# Fitting a minibinder to a thioredoxin-like protein from Arcicella

This site posed a problem of mixed chemistry. Its loops carried aromatic, polar and charged side chains, with acidic helix residues nearby, so a binder had to cover nonpolar surface without stranding polar groups. The target was a thioredoxin-like protein from Arcicella, possibly a single domain of it, and the binder was an 83-residue minibinder. All structures and outcomes here are a model's predictions, plausible but untested by experiment.

Target sequence: MKPLQKLICLSFLLAFLAFKADTNIDLQTKAKSEHKNIVVYFCGSDWCSICTKFKKSFLVKTEVETLLQSQYVYYVADFPQRTKLEPNLEKYNEFLADKLNPEGEFPLLVIADENLVVKEKIHATLSEDLAFQKLKNNGK

Starting binder: QDLEDLYDEVDAEIEGLSARYRRRVFRIIRFMKQKLEEKKKENGDDAEELEEAIATILKALLQANGNDEKLEEIWQEALEILD

This is the structural model for those sequences.
């Protein structure tokens, strides 16, 4: 194999890996550039009835939705059982769960810094007032 | 053997396994606990049969030995029986 061909193949492979890495760290890059914390919502959209209830009772409230969109990088990490996710999206959601939800709690709302270090966890059993206060206190 | 002993046995059995495997086991356990709580609020009479089904699922989890395919089969069974 000629040395030039090895360099071309290696360069092409590195570009491919960089593209995948950018997809997998998009939340961190965005959070760093915007100087914001990250909120991830872990849910099971087609099996978790408590997740559906938590979304309808809390996350869709105007003041909550506005706070999440304005003061955080907000991401929904869905783990469906019957619906098929795109493989890269599924891998990204598993990566986030390894970092932020190792105990596999559903629903779970996690506040993390720009390096994916957990700051707060909000369970569905927490009162809405306290949940909202945690979101207000960690917003940037 | 009651359910709390079985939950503790599963927790101990999976402690050394991968984070991904443990998350999937916890998903099953949380789902079953939610279904049992819902049943007890509606009707206590059927809770005993549900507790027996949960115990069977917990025993299957103890025998899964970190096998991802067995775990997925157990999860599908839990959905079918308890949902």
């Amino acid at each position: 194999m000629k040395p030039l061909q090895k360099l071309i193949c290696l360069s092409f492979l590195l570009a491919f890996l960089a593209f995948k890495a950018d997809t997998n760290i998009d939340l961190q890059t965005k959070a760093k550039s915007e100087h914001k914390n990250i909120v991830v919502y872990f849910c099971g959209s087609d099996w978790c009835s408590i997740c559906t209830k938590f979304k309808k009772s809390f996350l869709v409230k105007t003041e909550v939705e506005t706070l999440l969109q304005s003061q955080y990088v907000y991401y929904v990490a869905d783990f469906p059982q019957r619906t098929k996710l795109e493989p890269n999206l599924e891998k990204y959601n598993e990566f986030l769960a390894d970092k932020l939800n190792p105990e596999g709690e559903f629903p779970l709302l996690v506040i993390a810094d720009e390096n994916l270090v957990v700051k707060e966890k909000i369970h569905a059993t927490l009162s809405e007032d306290l949940a909202f206060q945690k979101l207000k206190n960690n917003g940037k | 053997q009651d359910l709390e002993d079985l939950y503790d046995e599963v927790d101990a059995e999976i402690e050394g396994l991968s984070a991904r495997y443990r998350r999937r086991v916890f998903r099953i356990i949380r789902f079953m606990k939610q279904k049992l709580e819902e049943k007890k609020k509606e009707n206590g009479d059927d809770a005993e049969e549900l507790e027996e089904a949960i115990a069977t699922i917990l025993k299957a989890l103890l025998q899964a030995n970190g096998n991802d395919e067995k775990l997925e089969e157990i999860w599908q069974e839990a959905l079918e029986i308890l949902d």

The starting binder, which was the first lead, met the target through helices 2 and 4. A script chose the mutations, all in the binder, and made each on the current lead.

## 1. Q34F

Q34F scored below the starting design. Gln34, on helix 2, had rested against the target's Ile50. The variant could not be placed reliably, so a poor fit for the rigid ring was only an inference.

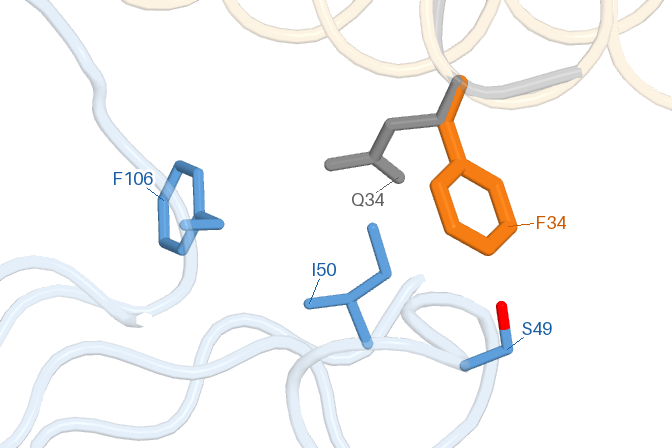
Q34F overlaid on the earlier pose near target Ser49, Ile50 and Phe106, with the old side chain gray, the new one orange and target residues blue. Here and below, any dashes link polar atoms that lie close in one sampled model; only those that persist from model to model count as bonds in the text.

## 2. L79I

With L79I, predicted binding was essentially unchanged. Leu79, on helix 4, had leaned on the target's Gln81. Isoleucine is equally large but branches nearer the backbone, and its contacts were unknown because the pose was uncertain.

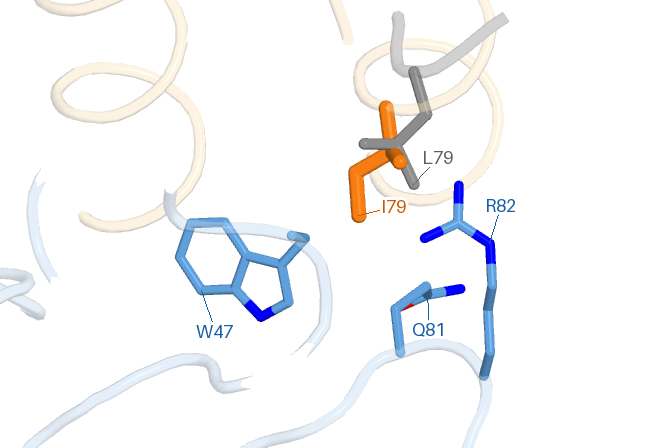
L79I with target Trp47, Gln81 and Arg82.

## 3. E38N

E38N was predicted to bind more weakly. Glu38, on helix 2, had only grazed the target's Ser49. Asparagine is shorter, neutral and less suited to helices, but with no dependable pose the contacts offered no explanation.

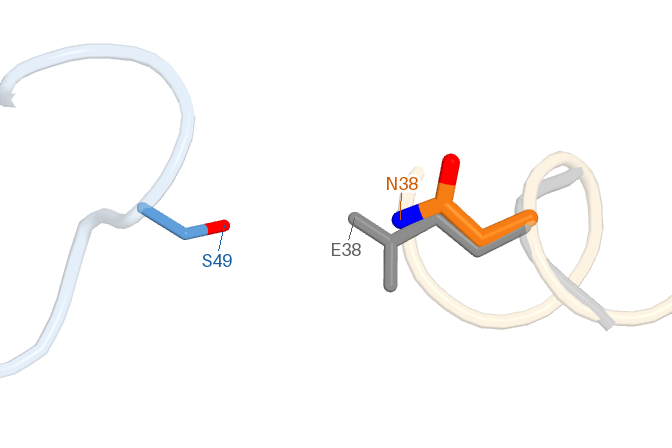
E38N overlaid on the earlier pose beside target Ser49.

## 4. Q34A

Q34A was expected to be a weaker binder. Alanine probably could not reach the target's Ile50 as Gln34 had, although the model settled on no arrangement that could confirm this.

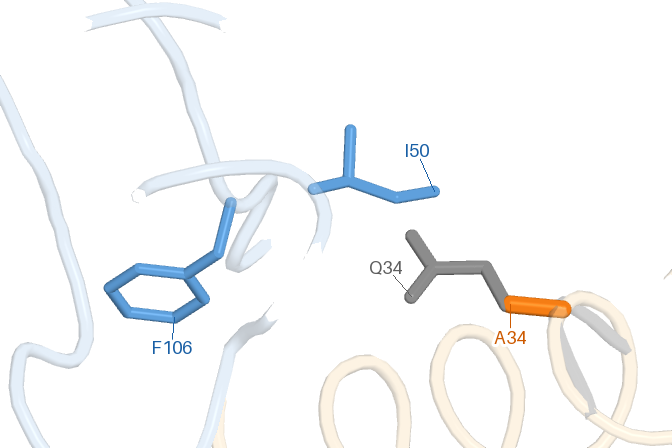
Q34A overlaid on the earlier pose near target Ile50 and Phe106.

## 5. R23P

R23P scored below the current lead. Arg23 had formed salt bridges with the target's Glu94 and Asp98 while lying against Ala97, Pro102 and Gly104. Proline removed the charge and probably distorted helix 2, and the uncertain pose left these effects inseparable.

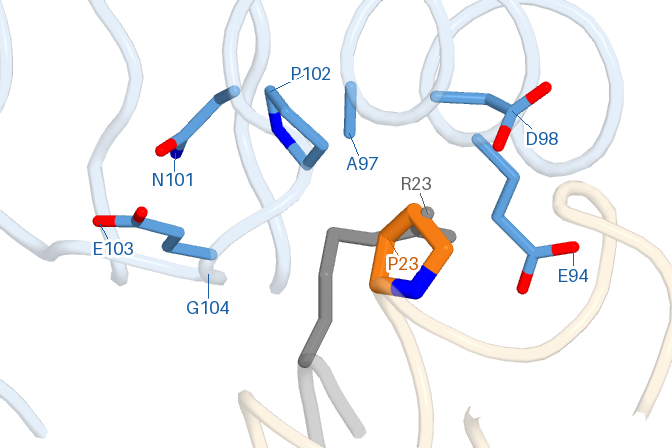
R23P facing target Glu94, Ala97, Asp98 and Asn101 through Gly104.

## 6. R27M

R27M was predicted to bind far more tightly and became the current lead. Arg27, on helix 2, had touched the target's Trp47 and Phe106. Methionine kept those contacts and also reached the target's Phe79 and Gln81. A flexible, uncharged chain probably suited this aromatic cluster better than a charge that was costly to bury.

Elsewhere, binder Gln34 gained contact with target Cys48 and a hydrogen bond to the Ser49 backbone. Binder Glu72 lost its hydrogen bond to target Gln81, while binder Gln76 formed one to that residue's backbone.

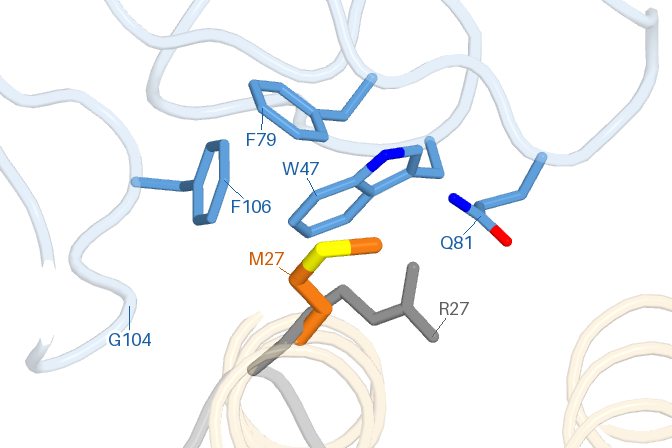
R27M among target Trp47, Phe79, Gln81, Gly104 and Phe106.

## 7. Q34M

Q34M scored about level with the current lead, which now carried Met27. Like glutamine, methionine touched the target's Cys48 and Ile50. It added contact with Trp47 but gave up the hydrogen bond to the Ser49 backbone, apparently an even trade.

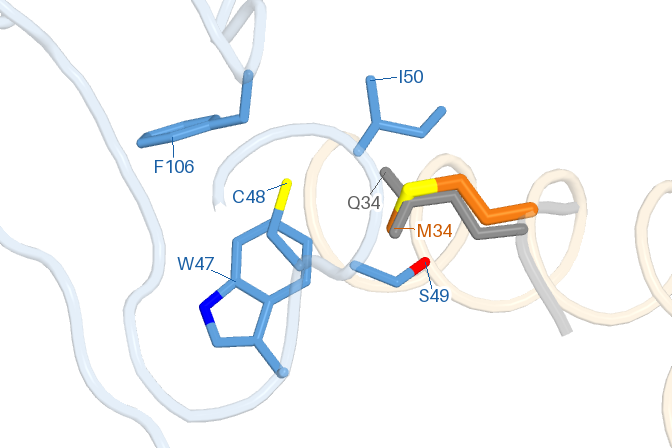
Q34M with target Trp47, Cys48, Ser49, Ile50 and Phe106.

## 8. F31T

F31T was expected to be a much weaker binder. Phe31, on helix 2, had lain against the target's Trp47. A small, polar threonine probably could not cover that indole ring, though the variant's position remained unresolved.

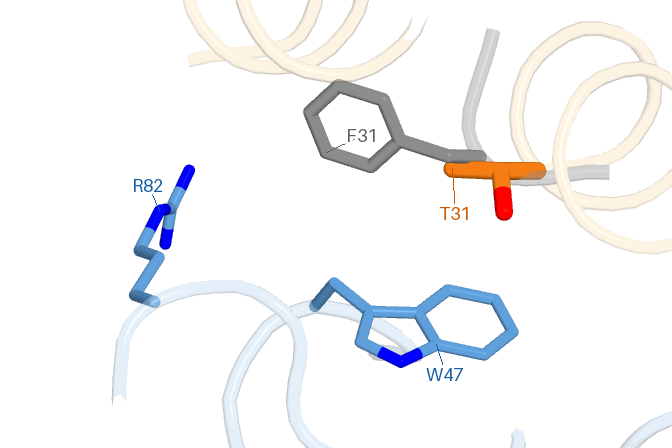
F31T near target Trp47 and Arg82.

## 9. Q34Y

The model predicted weaker binding for Q34Y. Tyrosine kept contact with the target's Cys48 and Ile50, and exchanged the backbone hydrogen bond at Ser49 for one at Phe106. Since phenylalanine had also fared poorly, a bulky ring seemed awkward here.

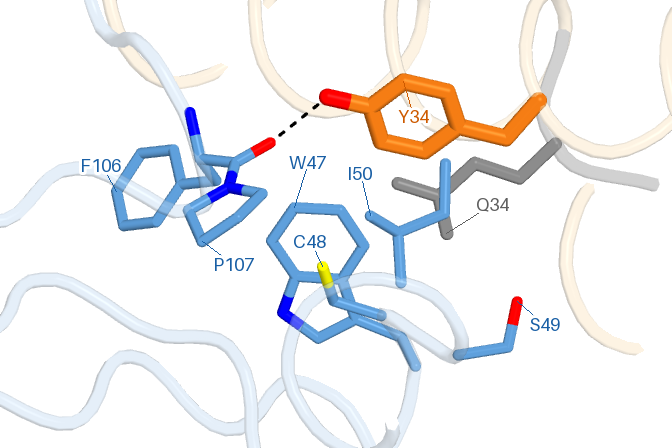
Q34Y with target Trp47, Cys48, Ser49, Ile50, Phe106 and Pro107.

## 10. F31I

F31I scored far below the current lead. Isoleucine still touched the target's Trp47, but binder Met27 lost contact with target Phe79, and binder Gln76 lost its hydrogen bond to the target's Gln81 backbone. Restoring nonpolar character alone was apparently insufficient.

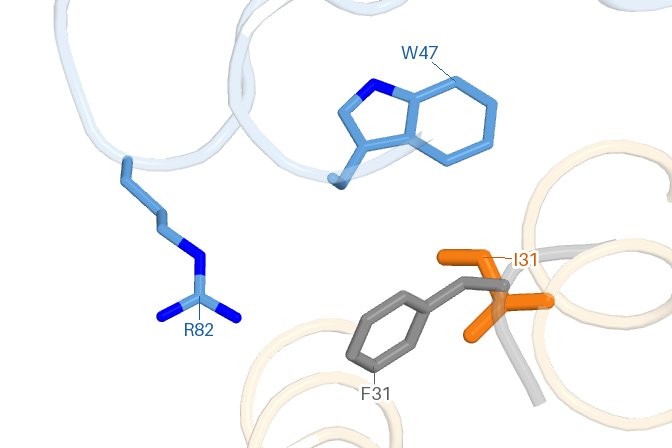
F31I near target Trp47 and Arg82.

## 11. F31L

F31L was predicted to bind much more weakly. Leucine also reached the target's Trp47, and binder Gln76 again lost its hydrogen bond. Leucine favors helices, so the likeliest common cause at position 31 was the loss of a broad aromatic face against the tryptophan.

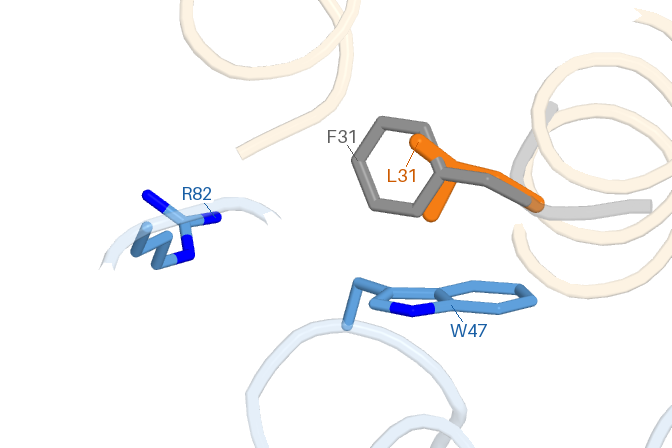
F31L near target Trp47 and Arg82.

## 12. A19V

A19V made no clear difference to predicted binding. Ala19, on helix 2, had just brushed the target's Asp98, whereas valine met Pro102. Binder Met27 meanwhile lost contact with target Phe79, which may have offset any gain.

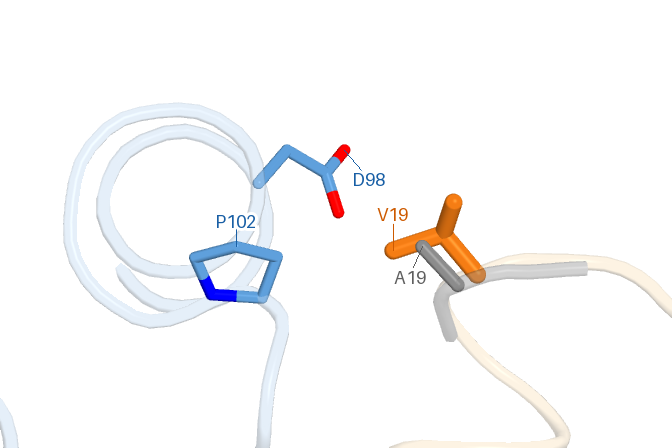
A19V near target Asp98 and Pro102.

## 13. D83T

D83T was expected to be a weaker binder. Asp83, at the binder's C-terminus, had nestled against the target's Arg82 in a salt bridge. Threonine offered only a hydrogen bond, suggesting that the side chain's negative charge mattered.

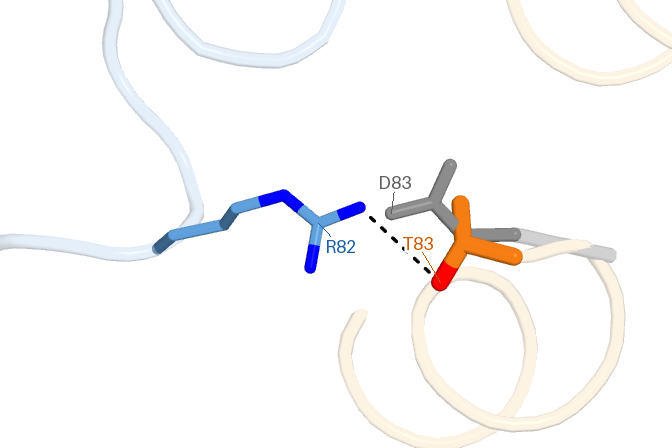
D83T beside target Arg82.

## 14. Q34L

Q34L scored about the same as the current lead. Leucine held the contacts with the target's Cys48 and Ile50 without the hydrogen bond to Ser49, and binder Arg30 came against target Trp47. As with methionine, moderate size seemed to count for more than polarity.

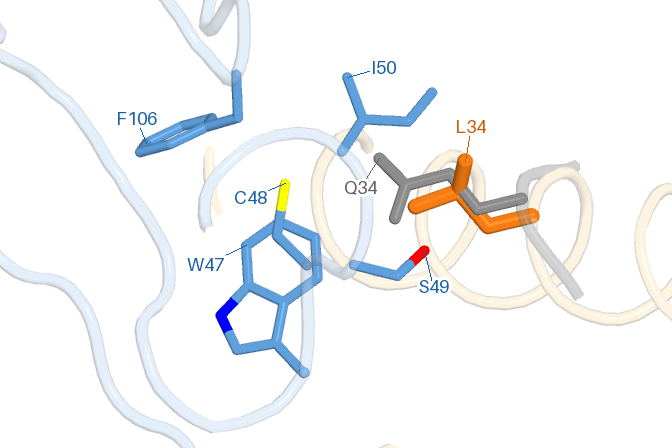
Q34L with target Trp47, Cys48, Ser49, Ile50 and Phe106.

## 15. M27L

M27L fell far below the current lead in score. Leucine touched the target's Trp47 and Phe106 but missed its Phe79 and Gln81. New contacts, from binder Arg23 to target Glu94 and from binder Gln34 to the target's Phe106 backbone, did not compensate. The branched chain probably lacked methionine's reach.

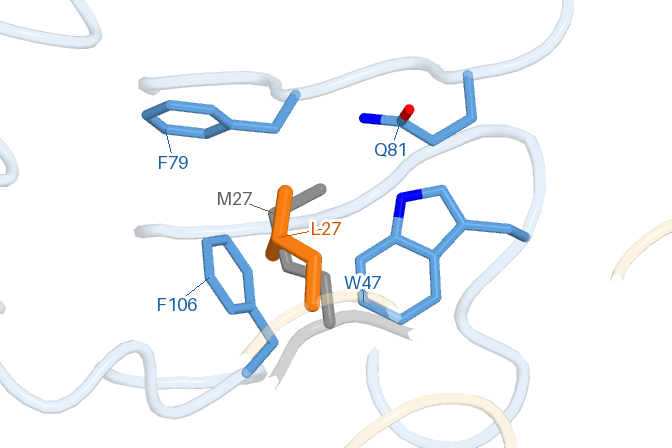
M27L among target Trp47, Phe79, Gln81 and Phe106.

## 16. M27Q

Much weaker binding was predicted for M27Q. Glutamine kept contact with the target's Trp47 and Phe106 and hydrogen-bonded to its Gln81, as binder Arg24 now did, but missed target Phe79. Taken with arginine and leucine, this suggested that the position needed both length and nonpolar character.

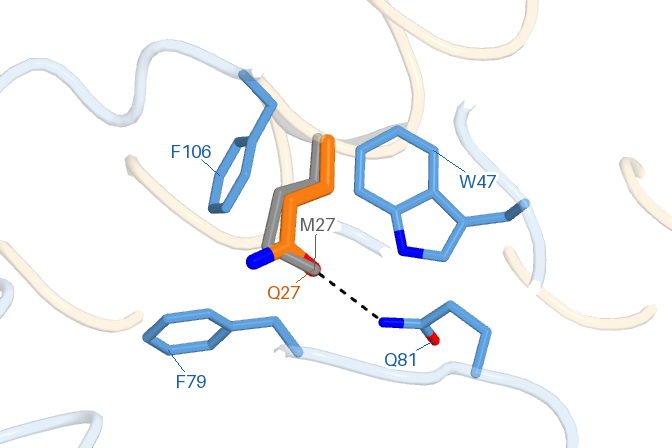
M27Q among target Trp47, Phe79, Gln81 and Phe106.

## 17. L79F

L79F was predicted to bind more tightly and became the current lead. Leu79 had been touching the target's Gln81 and Arg82, and phenylalanine kept both while extending to Trp47. Binder Arg30 also met that tryptophan, while binder Gln76 lost its hydrogen bond to the target's Gln81 backbone. The larger ring probably helped enclose the indole in a way that leucine and isoleucine could not.

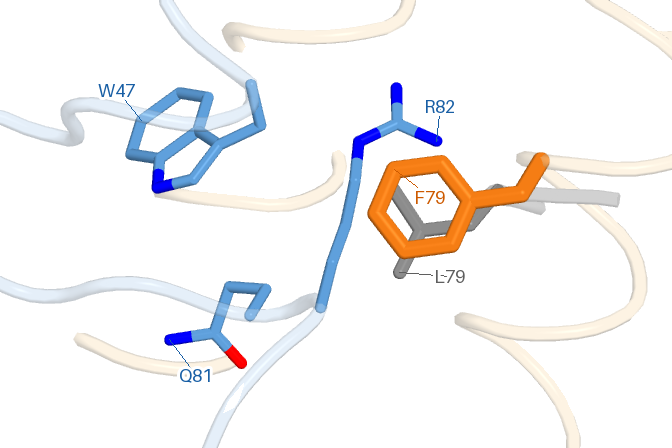
L79F with target Trp47, Gln81 and Arg82.

## What this target wants from a binder

The best design carried R27M and L79F. It scored far above the start, and its interface was modelled with confidence.

Final binder: QDLEDLYDEVDAEIEGLSARYRRRVFMIIRFMKQKLEEKKKENGDDAEELEEAIATILKALLQANGNDEKLEEIWQEAFEILD

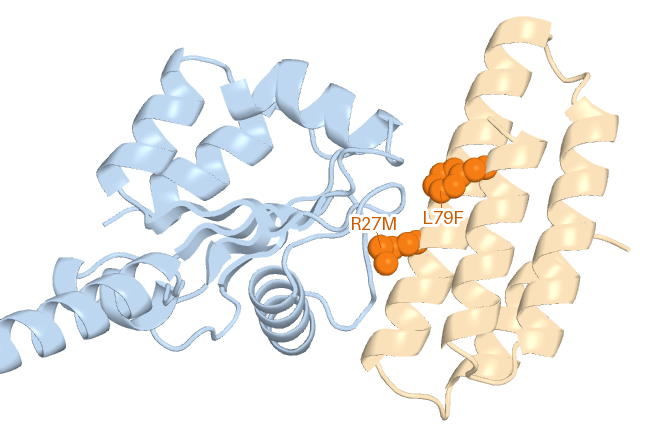
The final complex, with the target pale blue, the binder pale orange and the mutated side chains as orange spheres.

The predictions favored a binder that surrounded the target's Trp47, here with Met27, Arg30, Phe31, Trp75 and Phe79. Position 27 wanted a long, flexible, nonpolar chain able to reach the target's Phe79 and Phe106 as well. Positions 31 and 79 did best with phenylalanine. Position 34, against target Cys48 and Ile50, accepted a medium-sized glutamine, methionine or leucine.

Around that core, the predictions favored complementary polar groups. Binder Arg20 paired with target Glu90 and Glu94, binder Arg23 with Glu94 and Asp98, and binder Asp83 with Arg82, while binder Glu38 hydrogen-bonded to target Ser49. The contributions of Arg20, Arg30 and Trp75 were never tested by mutation.

The costliest choices in the predictions were a polar, charged or branched residue at 27 and a smaller, nonaromatic one at 31. The model also disfavored a ring or alanine at 34, proline at 23, and neutral replacements for the acids at 38 and 83.